The target is an IclR family transcriptional regulator from Burkholderiales, possibly a single domain of it: MAAEKTPSLPSHTKKTCELFRLLAGYDHVGLAPGEIAKALGVGAPWVSVNLPLLAELDFVERIPDTPRWRLGVTFIRIANTAFSANADAQGALQQRMRNMSTSF

The starting binder is an antibody Fv, with chains VH and VL: VH: QVQLVQSGAEVKKPGASVKVSCKASGYNFTEDEIHWVRQAPGQGLEYMGWISALDGETNYAQKFQGRVTMTRDTSISTVYMEVRRLRSDDTAVYYCATFSPFDDVWGQGTLVTVSS VL: DIVMTQSPSSLSASVGDRVTITCRASQNVGSAVHWYQHEPGKAPKLLIYANKPYQGGVTSRFSGSGSGTDFTLTISTLQPEDFATYYCLQGSGPVWTFGGGTKVDIK

The site spans target helices bearing Y26, H28, V29, G34, E35 and K38, the loop from G30 to A32, and another from P64 to R68. Numbering is sequential along each chain. All structures and effects on binding are computed, and none has been tested experimentally. The starting design is the first lead.

## Candidate 1

Would VH L54Y + E57A with VL A32S + V95T disrupt binding? VH E57 forms a salt bridge with target R62 but lies near the like-charged D65. VL A32 rests against target H28 and V29, while VH L54 and VL V95 make no lasting contact.

Yes, predicted binding suffers, and the model cannot place the antibody reliably. Losing the bridge or putting a hydroxyl beside target V29 could be responsible.

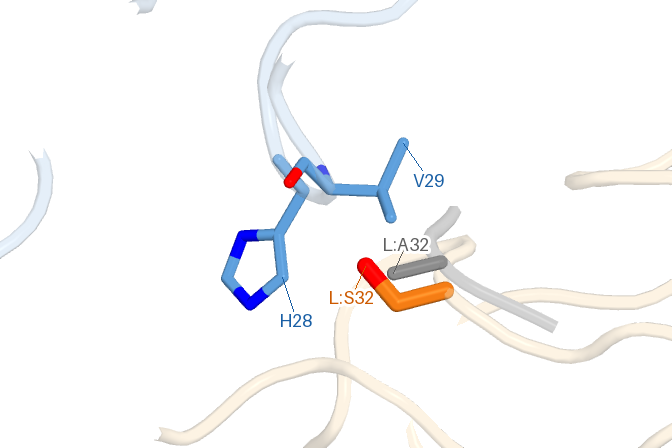
VL A32S beside target H28 and V29, with the old side chain gray, the new one orange and target residues blue. The close-ups each come from a single predicted structure, whose polar contacts are dashed; the text goes by what most predictions agree on, which may be fewer bonds.

## Candidate 2

Is VH D32E + F102L with VL S92T likely to make the binder stickier? VH D32 hydrogen-bonds to the backbone of target G34 and E35, close to the charge of E35. VH F102 lies against target E35, K38 and A39, and VL S92 grazes target H28.

No, it is predicted to be far less sticky, with no dependable pose. Leucine may cover the target helix less well than a flat ring.

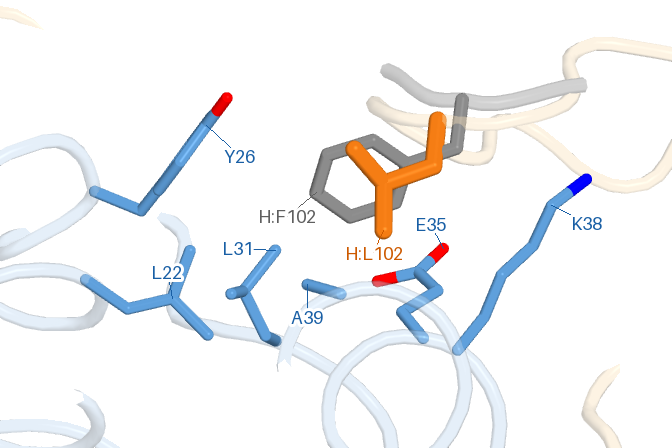
VH F102L near target E35, K38 and A39, with the variant laid onto the earlier pose.

## Candidate 3

Is VH E31M with VL G30Y predicted to bind better or worse than the current lead? VH E31 sits against target G34 and A44, and VL G30 just reaches target H28.

Worse, by prediction. The placement is too uncertain to show what either larger residue does.

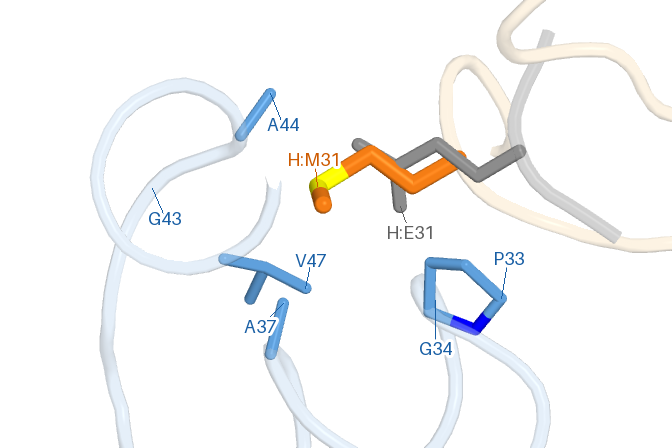
VH E31M near target P33, G34 and A44.

## Candidate 4

Would VH L54Y with VL S92G disrupt binding? VH L54 has no regular partner, and VL S92 only brushes target H28.

Yes, binding is expected to weaken, and no clear pose emerges. Glycine may loosen CDR-L3, or tyrosine may fit poorly in CDR-H2.

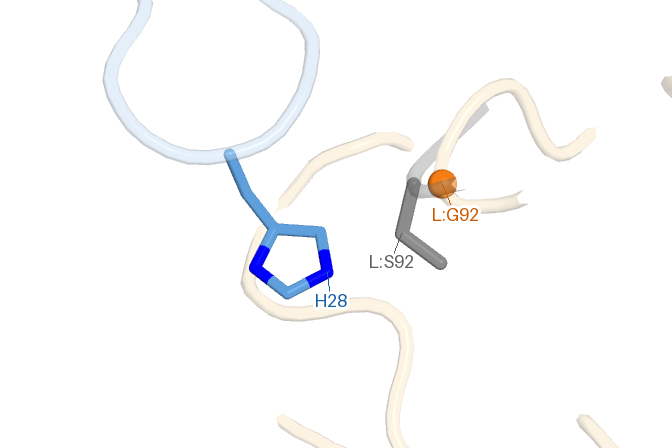
VL S92G beside target H28.

## Candidate 5

Is VH L54W + N59R likely to make the binder stickier? VH L54 stays off the target, while VH N59 hydrogen-bonds to the backbone of target D65.

No, it is likely less sticky, and its modeled position is unreliable. Arginine may be too long to keep that bond. Every candidate so far with an aromatic at VH 54 has also lost ground, though always with other mutations.

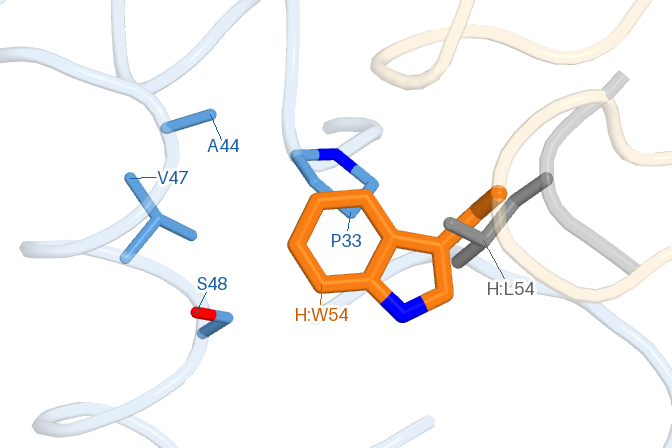
VH L54W near target P33, A44 and V47.

## Candidate 6

Is VH E31M + S52D + E57K expected to bind better or worse than the current lead? VH E31 meets target G34 and A44, VH S52 skims target P67, and VH E57 bridges to target R62 near D65.

Better, the model predicts, and this becomes the lead. VH D52 now presses against target P67, while VH M31 and K57 hold no persistent contact. Removing a negative charge near target D65 may outweigh the lost bridge. However, E57A also removed it in candidate 1, so the lysine or the accompanying mutations probably matter.

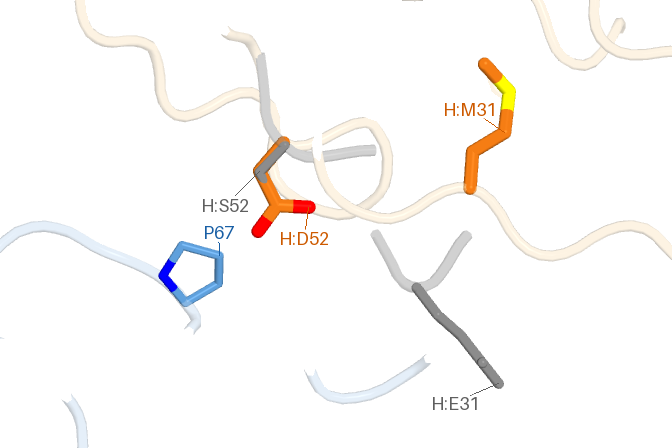
VH E31M + S52D with target P67, the old binder laid onto the new pose.

## Candidate 7

Would VL G30Y + S31D + S92Y + P94T disrupt binding? VL G30, S31 and S92 each touch target H28 lightly, and VL P94 leans on target D65.

No, predicted binding improves, and all four are carried forward. Both tyrosines settle against target H28, which VL D31 only grazes. VL T94 eases away from target D65, and VL A32 lets go of target V29. Aromatic rings suit a histidine and may explain the gain, although G30Y did not carry candidate 3.

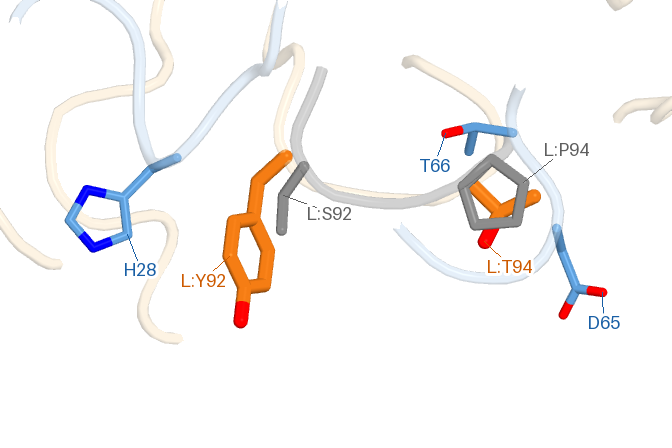
VL P94T + S92Y near target H28, D65 and T66.

## Candidate 8

Is VH W50T with VL Y49H likely to make the binder stickier? VH W50 covers target D65, T66 and P67, and the framework residue VL Y49 lies against target Y26 and V29.

No, it is likely less sticky. VL H49 keeps both partners, but VH T50 falls short of the target loop. VH D52 gains a salt bridge to target R62, while packing at target K38 and R68 fades. The missing tryptophan surface seems the likeliest cost.

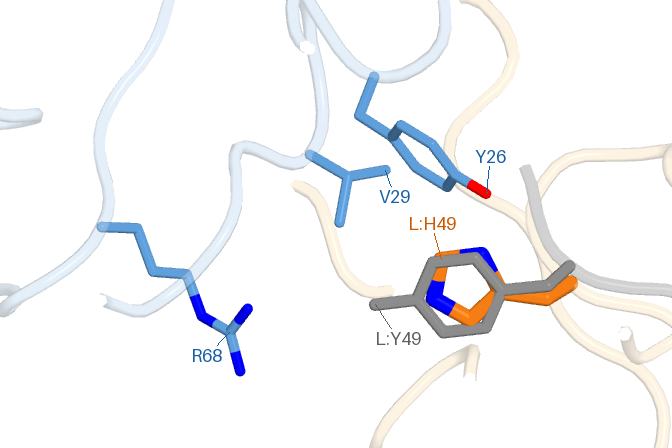
VL Y49H near target Y26, V29 and R68.

## Candidate 9

Is VH D32S with VL D31Y + G91A + T94S predicted to bind better or worse than the current lead? VH D32 touches target A32 and bonds to the backbone of G34 and E35. VL D31 brushes target H28, VL G91 brushes target H28 and V29, and VL T94 skims target D65.

Far worse, by prediction, with no trustworthy pose. Extra bulk at VL 31 and 91 might crowd target H28, but no single cause stands out.

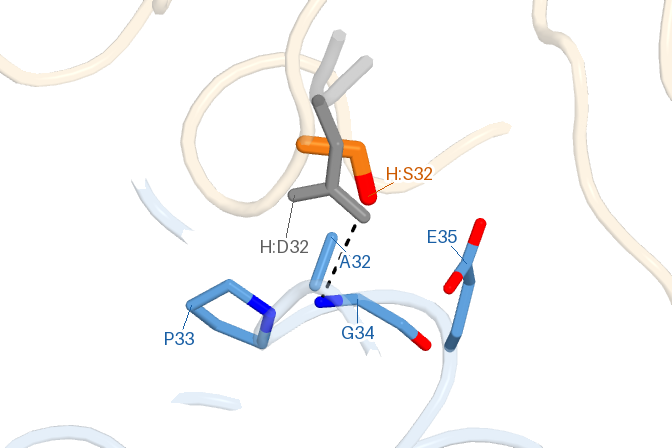
VH D32S beside target A32, G34 and E35.

## Candidate 10

Would VL D31G + A32S disrupt binding? VL D31 is at the edge of target H28, and VL A32 sits directly against it.

Yes, modeled binding falls sharply, and the pose becomes uncertain. A32S also featured in candidate 1, hinting that this spot prefers alanine, though glycine could equally unsettle CDR-L1.

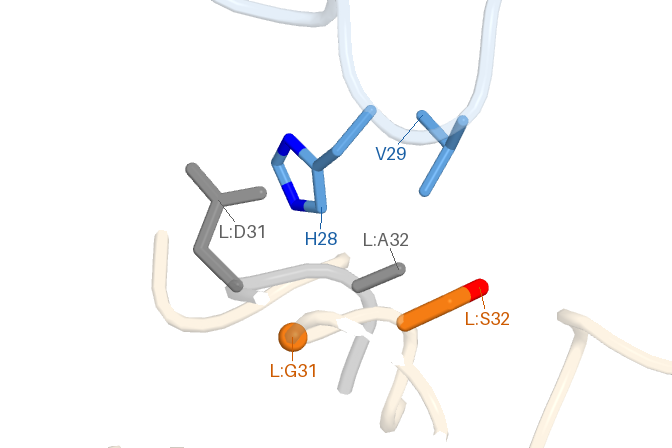
VL A32S + D31G beside target H28 and V29.

## Candidate 11

Is VH A53P + F99I likely to make the binder stickier? VH A53 has no lasting contact, and VH F99 lightly touches target E35 and R68.

Yes, it is likely stickier, and it takes over as lead. Neither new residue adds contact. Instead, VH M31 now nestles against target P33 and G34, with a backbone-to-backbone hydrogen bond to G34. VH E33 loses packing with target R68, as does VH F102 with target L31. The benefit may come indirectly, through loop shape.

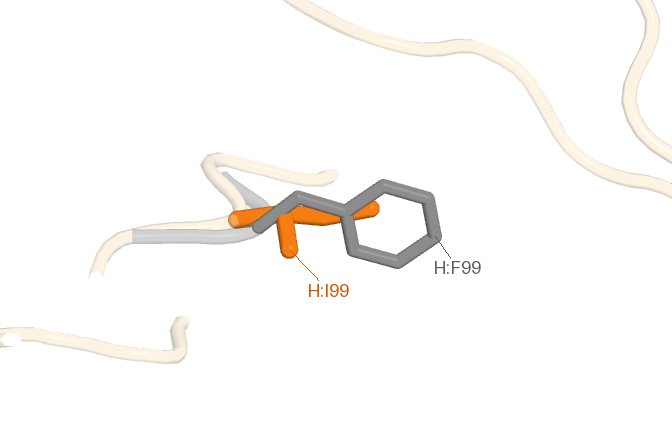
VH F99I, with no target residue close enough to draw.

## Candidate 12

Is VL A32I + T94E expected to bind better or worse than the current lead? VL A32 abuts target H28, and VL T94 skims target P64 and D65.

Much worse, the model predicts, and it finds no convincing placement. Isoleucine may overfill the space beside target H28, and glutamate may be repelled by target D65.

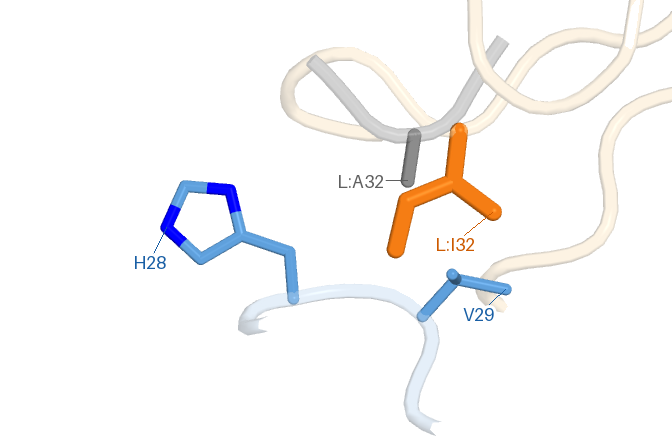
VL A32I beside target H28 and V29.

## Candidate 13

Would VH N59S + F102S with VL Y30V disrupt binding? VH N59 bonds to the target D65 backbone, VH F102 spans target Y26, E35, K38 and A39, and VL Y30 rests on target H28.

Yes, predicted binding drops steeply. VH S59 loses its bond, and VH S102 trades broad packing for a hydrogen bond to target E35. VL V30 still meets target H28. As in candidate 2, the phenylalanine ring may be hard to replace.

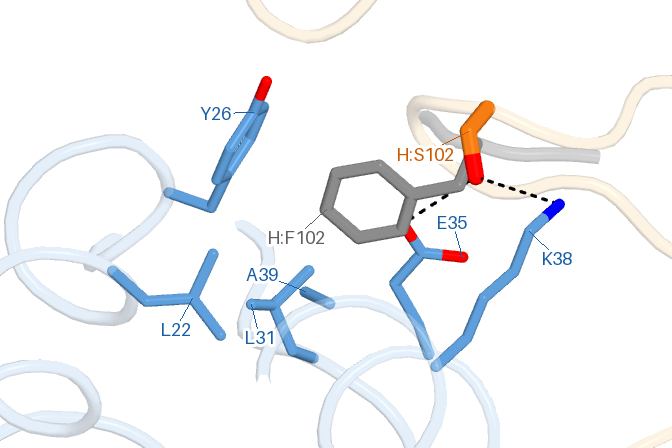
VH F102S near target Y26, E35, K38 and A39.

## Candidate 14

Is VH N28D + I99T + D103Y likely to make the binder stickier? VH N28 grazes target A44, VH I99 grazes target E35 and R68, and VH D103 forms a salt bridge with target K38.

No, it is likely less sticky. VH Y103 lies along target G34, E35 and K38 and bonds to the E35 backbone, while VH D28 and T99 remain peripheral. The added contact may not repay the lost bridge, and VL W96 also leaves target V29.

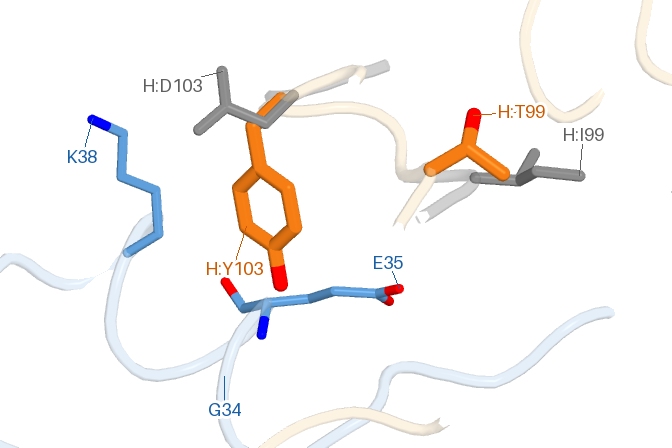
VH D103Y + I99T near target G34, E35 and K38.

## Candidate 15

Is VH M31E with VL Y30D predicted to bind better or worse than the current lead? VH M31 fits against target P33, G34 and A44 and shares a backbone bond with G34. VL Y30 lies on target H28.

Far worse, by prediction, and without a reliable pose. Both mutations put charge where largely nonpolar side chains meet the target, which probably costs packing.

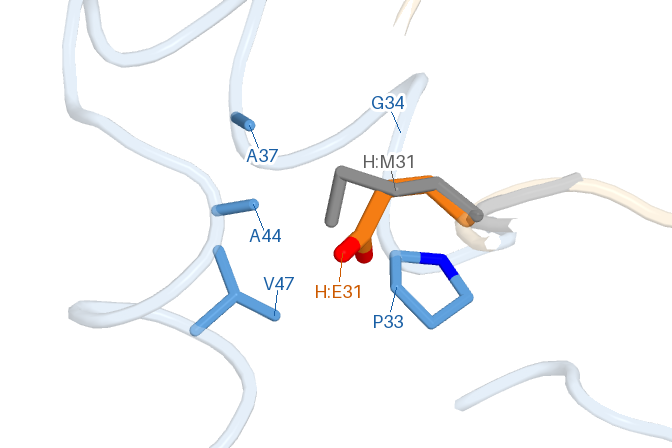
VH M31E near target P33, G34 and A44.

## Candidate 16

Would VH M31Q + D32N + H35D with VL W96F disrupt binding? VH M31 covers target P33, G34 and A44, and VH D32 bonds to the target backbone at G34 and E35. VH H35 brushes target R68, while VL W96 contacts target V29 and R68.

Yes, binding is expected to weaken. VH Q31 keeps the backbone bond but loses target P33, and VH N32 makes only glancing contact. VH D35 and VL F96 lose touch with the target. Thinner packing is a plausible cause.

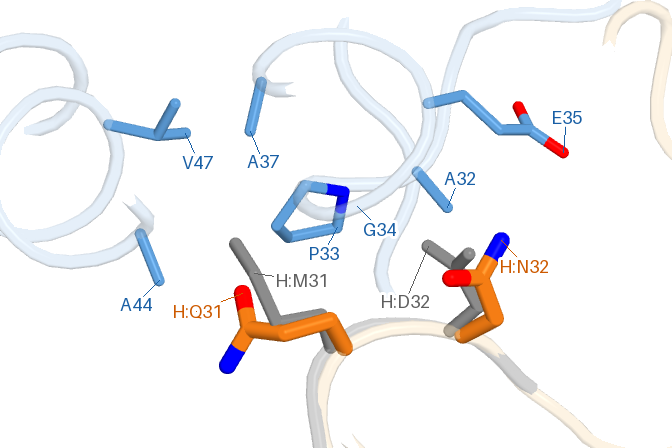
VH M31Q + D32N near target P33, G34, E35 and A44.

## Candidate 17

Is VH D32V + L54K likely to make the binder stickier? VH D32 touches target A32 and G34 and bonds to the backbone of G34 and E35. VH L54 has no regular partner.

Yes, it is likely stickier, and it becomes the lead. VH V32 rests on target G34 without those bonds, and VH K54 stays clear. VH S100 gains a hydrogen bond to target E35, while VL D31 loses one to target H28 and VL W96 leaves target R68. Shedding charge near target E35 may help, but candidates with neutral serine or asparagine at VH 32 fared badly, so valine's nonpolar shape or the lysine may matter too.

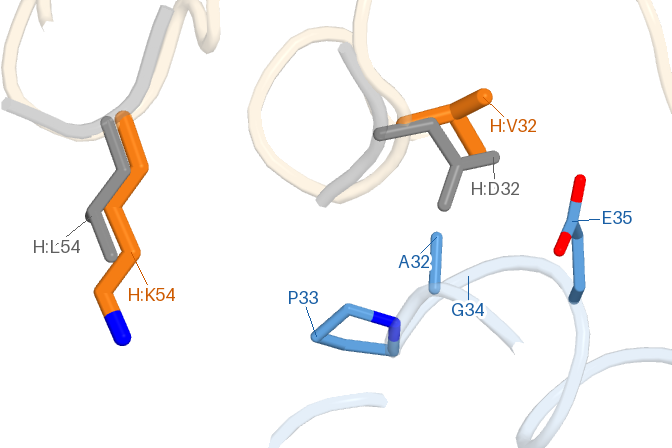
VH D32V + L54K near target A32, G34 and E35.

## What the target wants

Candidate 17 is the best overall. It is predicted to bind far better than the start, with moderate confidence in the modeled interface: VH: QVQLVQSGAEVKKPGASVKVSCKASGYNFTMVEIHWVRQAPGQGLEYMGWIDPKDGKTNYAQKFQGRVTMTRDTSISTVYMEVRRLRSDDTAVYYCATISPFDDVWGQGTLVTVSS VL: DIVMTQSPSSLSASVGDRVTITCRASQNVYDAVHWYQHEPGKAPKLLIYANKPYQGGVTSRFSGSGSGTDFTLTISTLQPEDFATYYCLQGYGTVWTFGGGTKVDIK

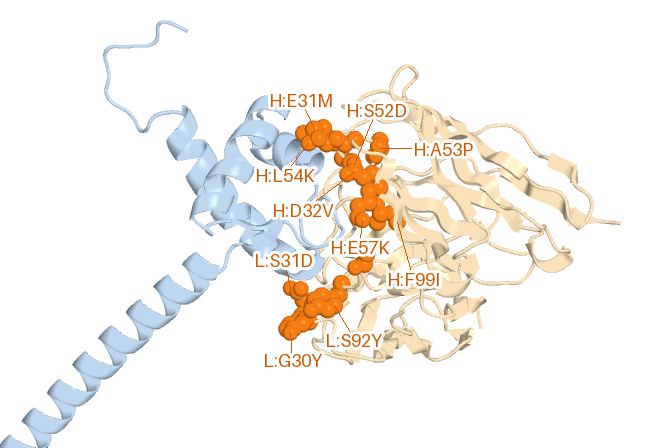
The final complex, with the target pale blue, the binder pale orange and side chains changed from the start as orange spheres.

Because mutations always came in groups, each preference is an inference. Around target H28, the predictions favor tyrosines at VL 30 and 92 with a small alanine at VL 32. Nearby, VL Y49 covers target Y26 and V29, and VL W96 adds to V29.

Along the target helix beginning at P33, they favor nonpolar VH M31 and V32 against G34, the ring of VH F102 across E35, K38 and A39, and a hydrogen bond from VH S100 to E35. VH D103 supplies an acid for target K38.

At the target's D65 loop, they favor the broad VH W50, the backbone bond from VH N59 and the salt bridge from VH E33 to target R68. VH D52 meets target P67, and VH K57 meets target D65.

The predictions discourage shrinking VH W50 or F102, replacing VL A32 with serine or isoleucine, and placing aromatics at VH 54. They also weigh against acids at VH 31, VL 30 or VL 94.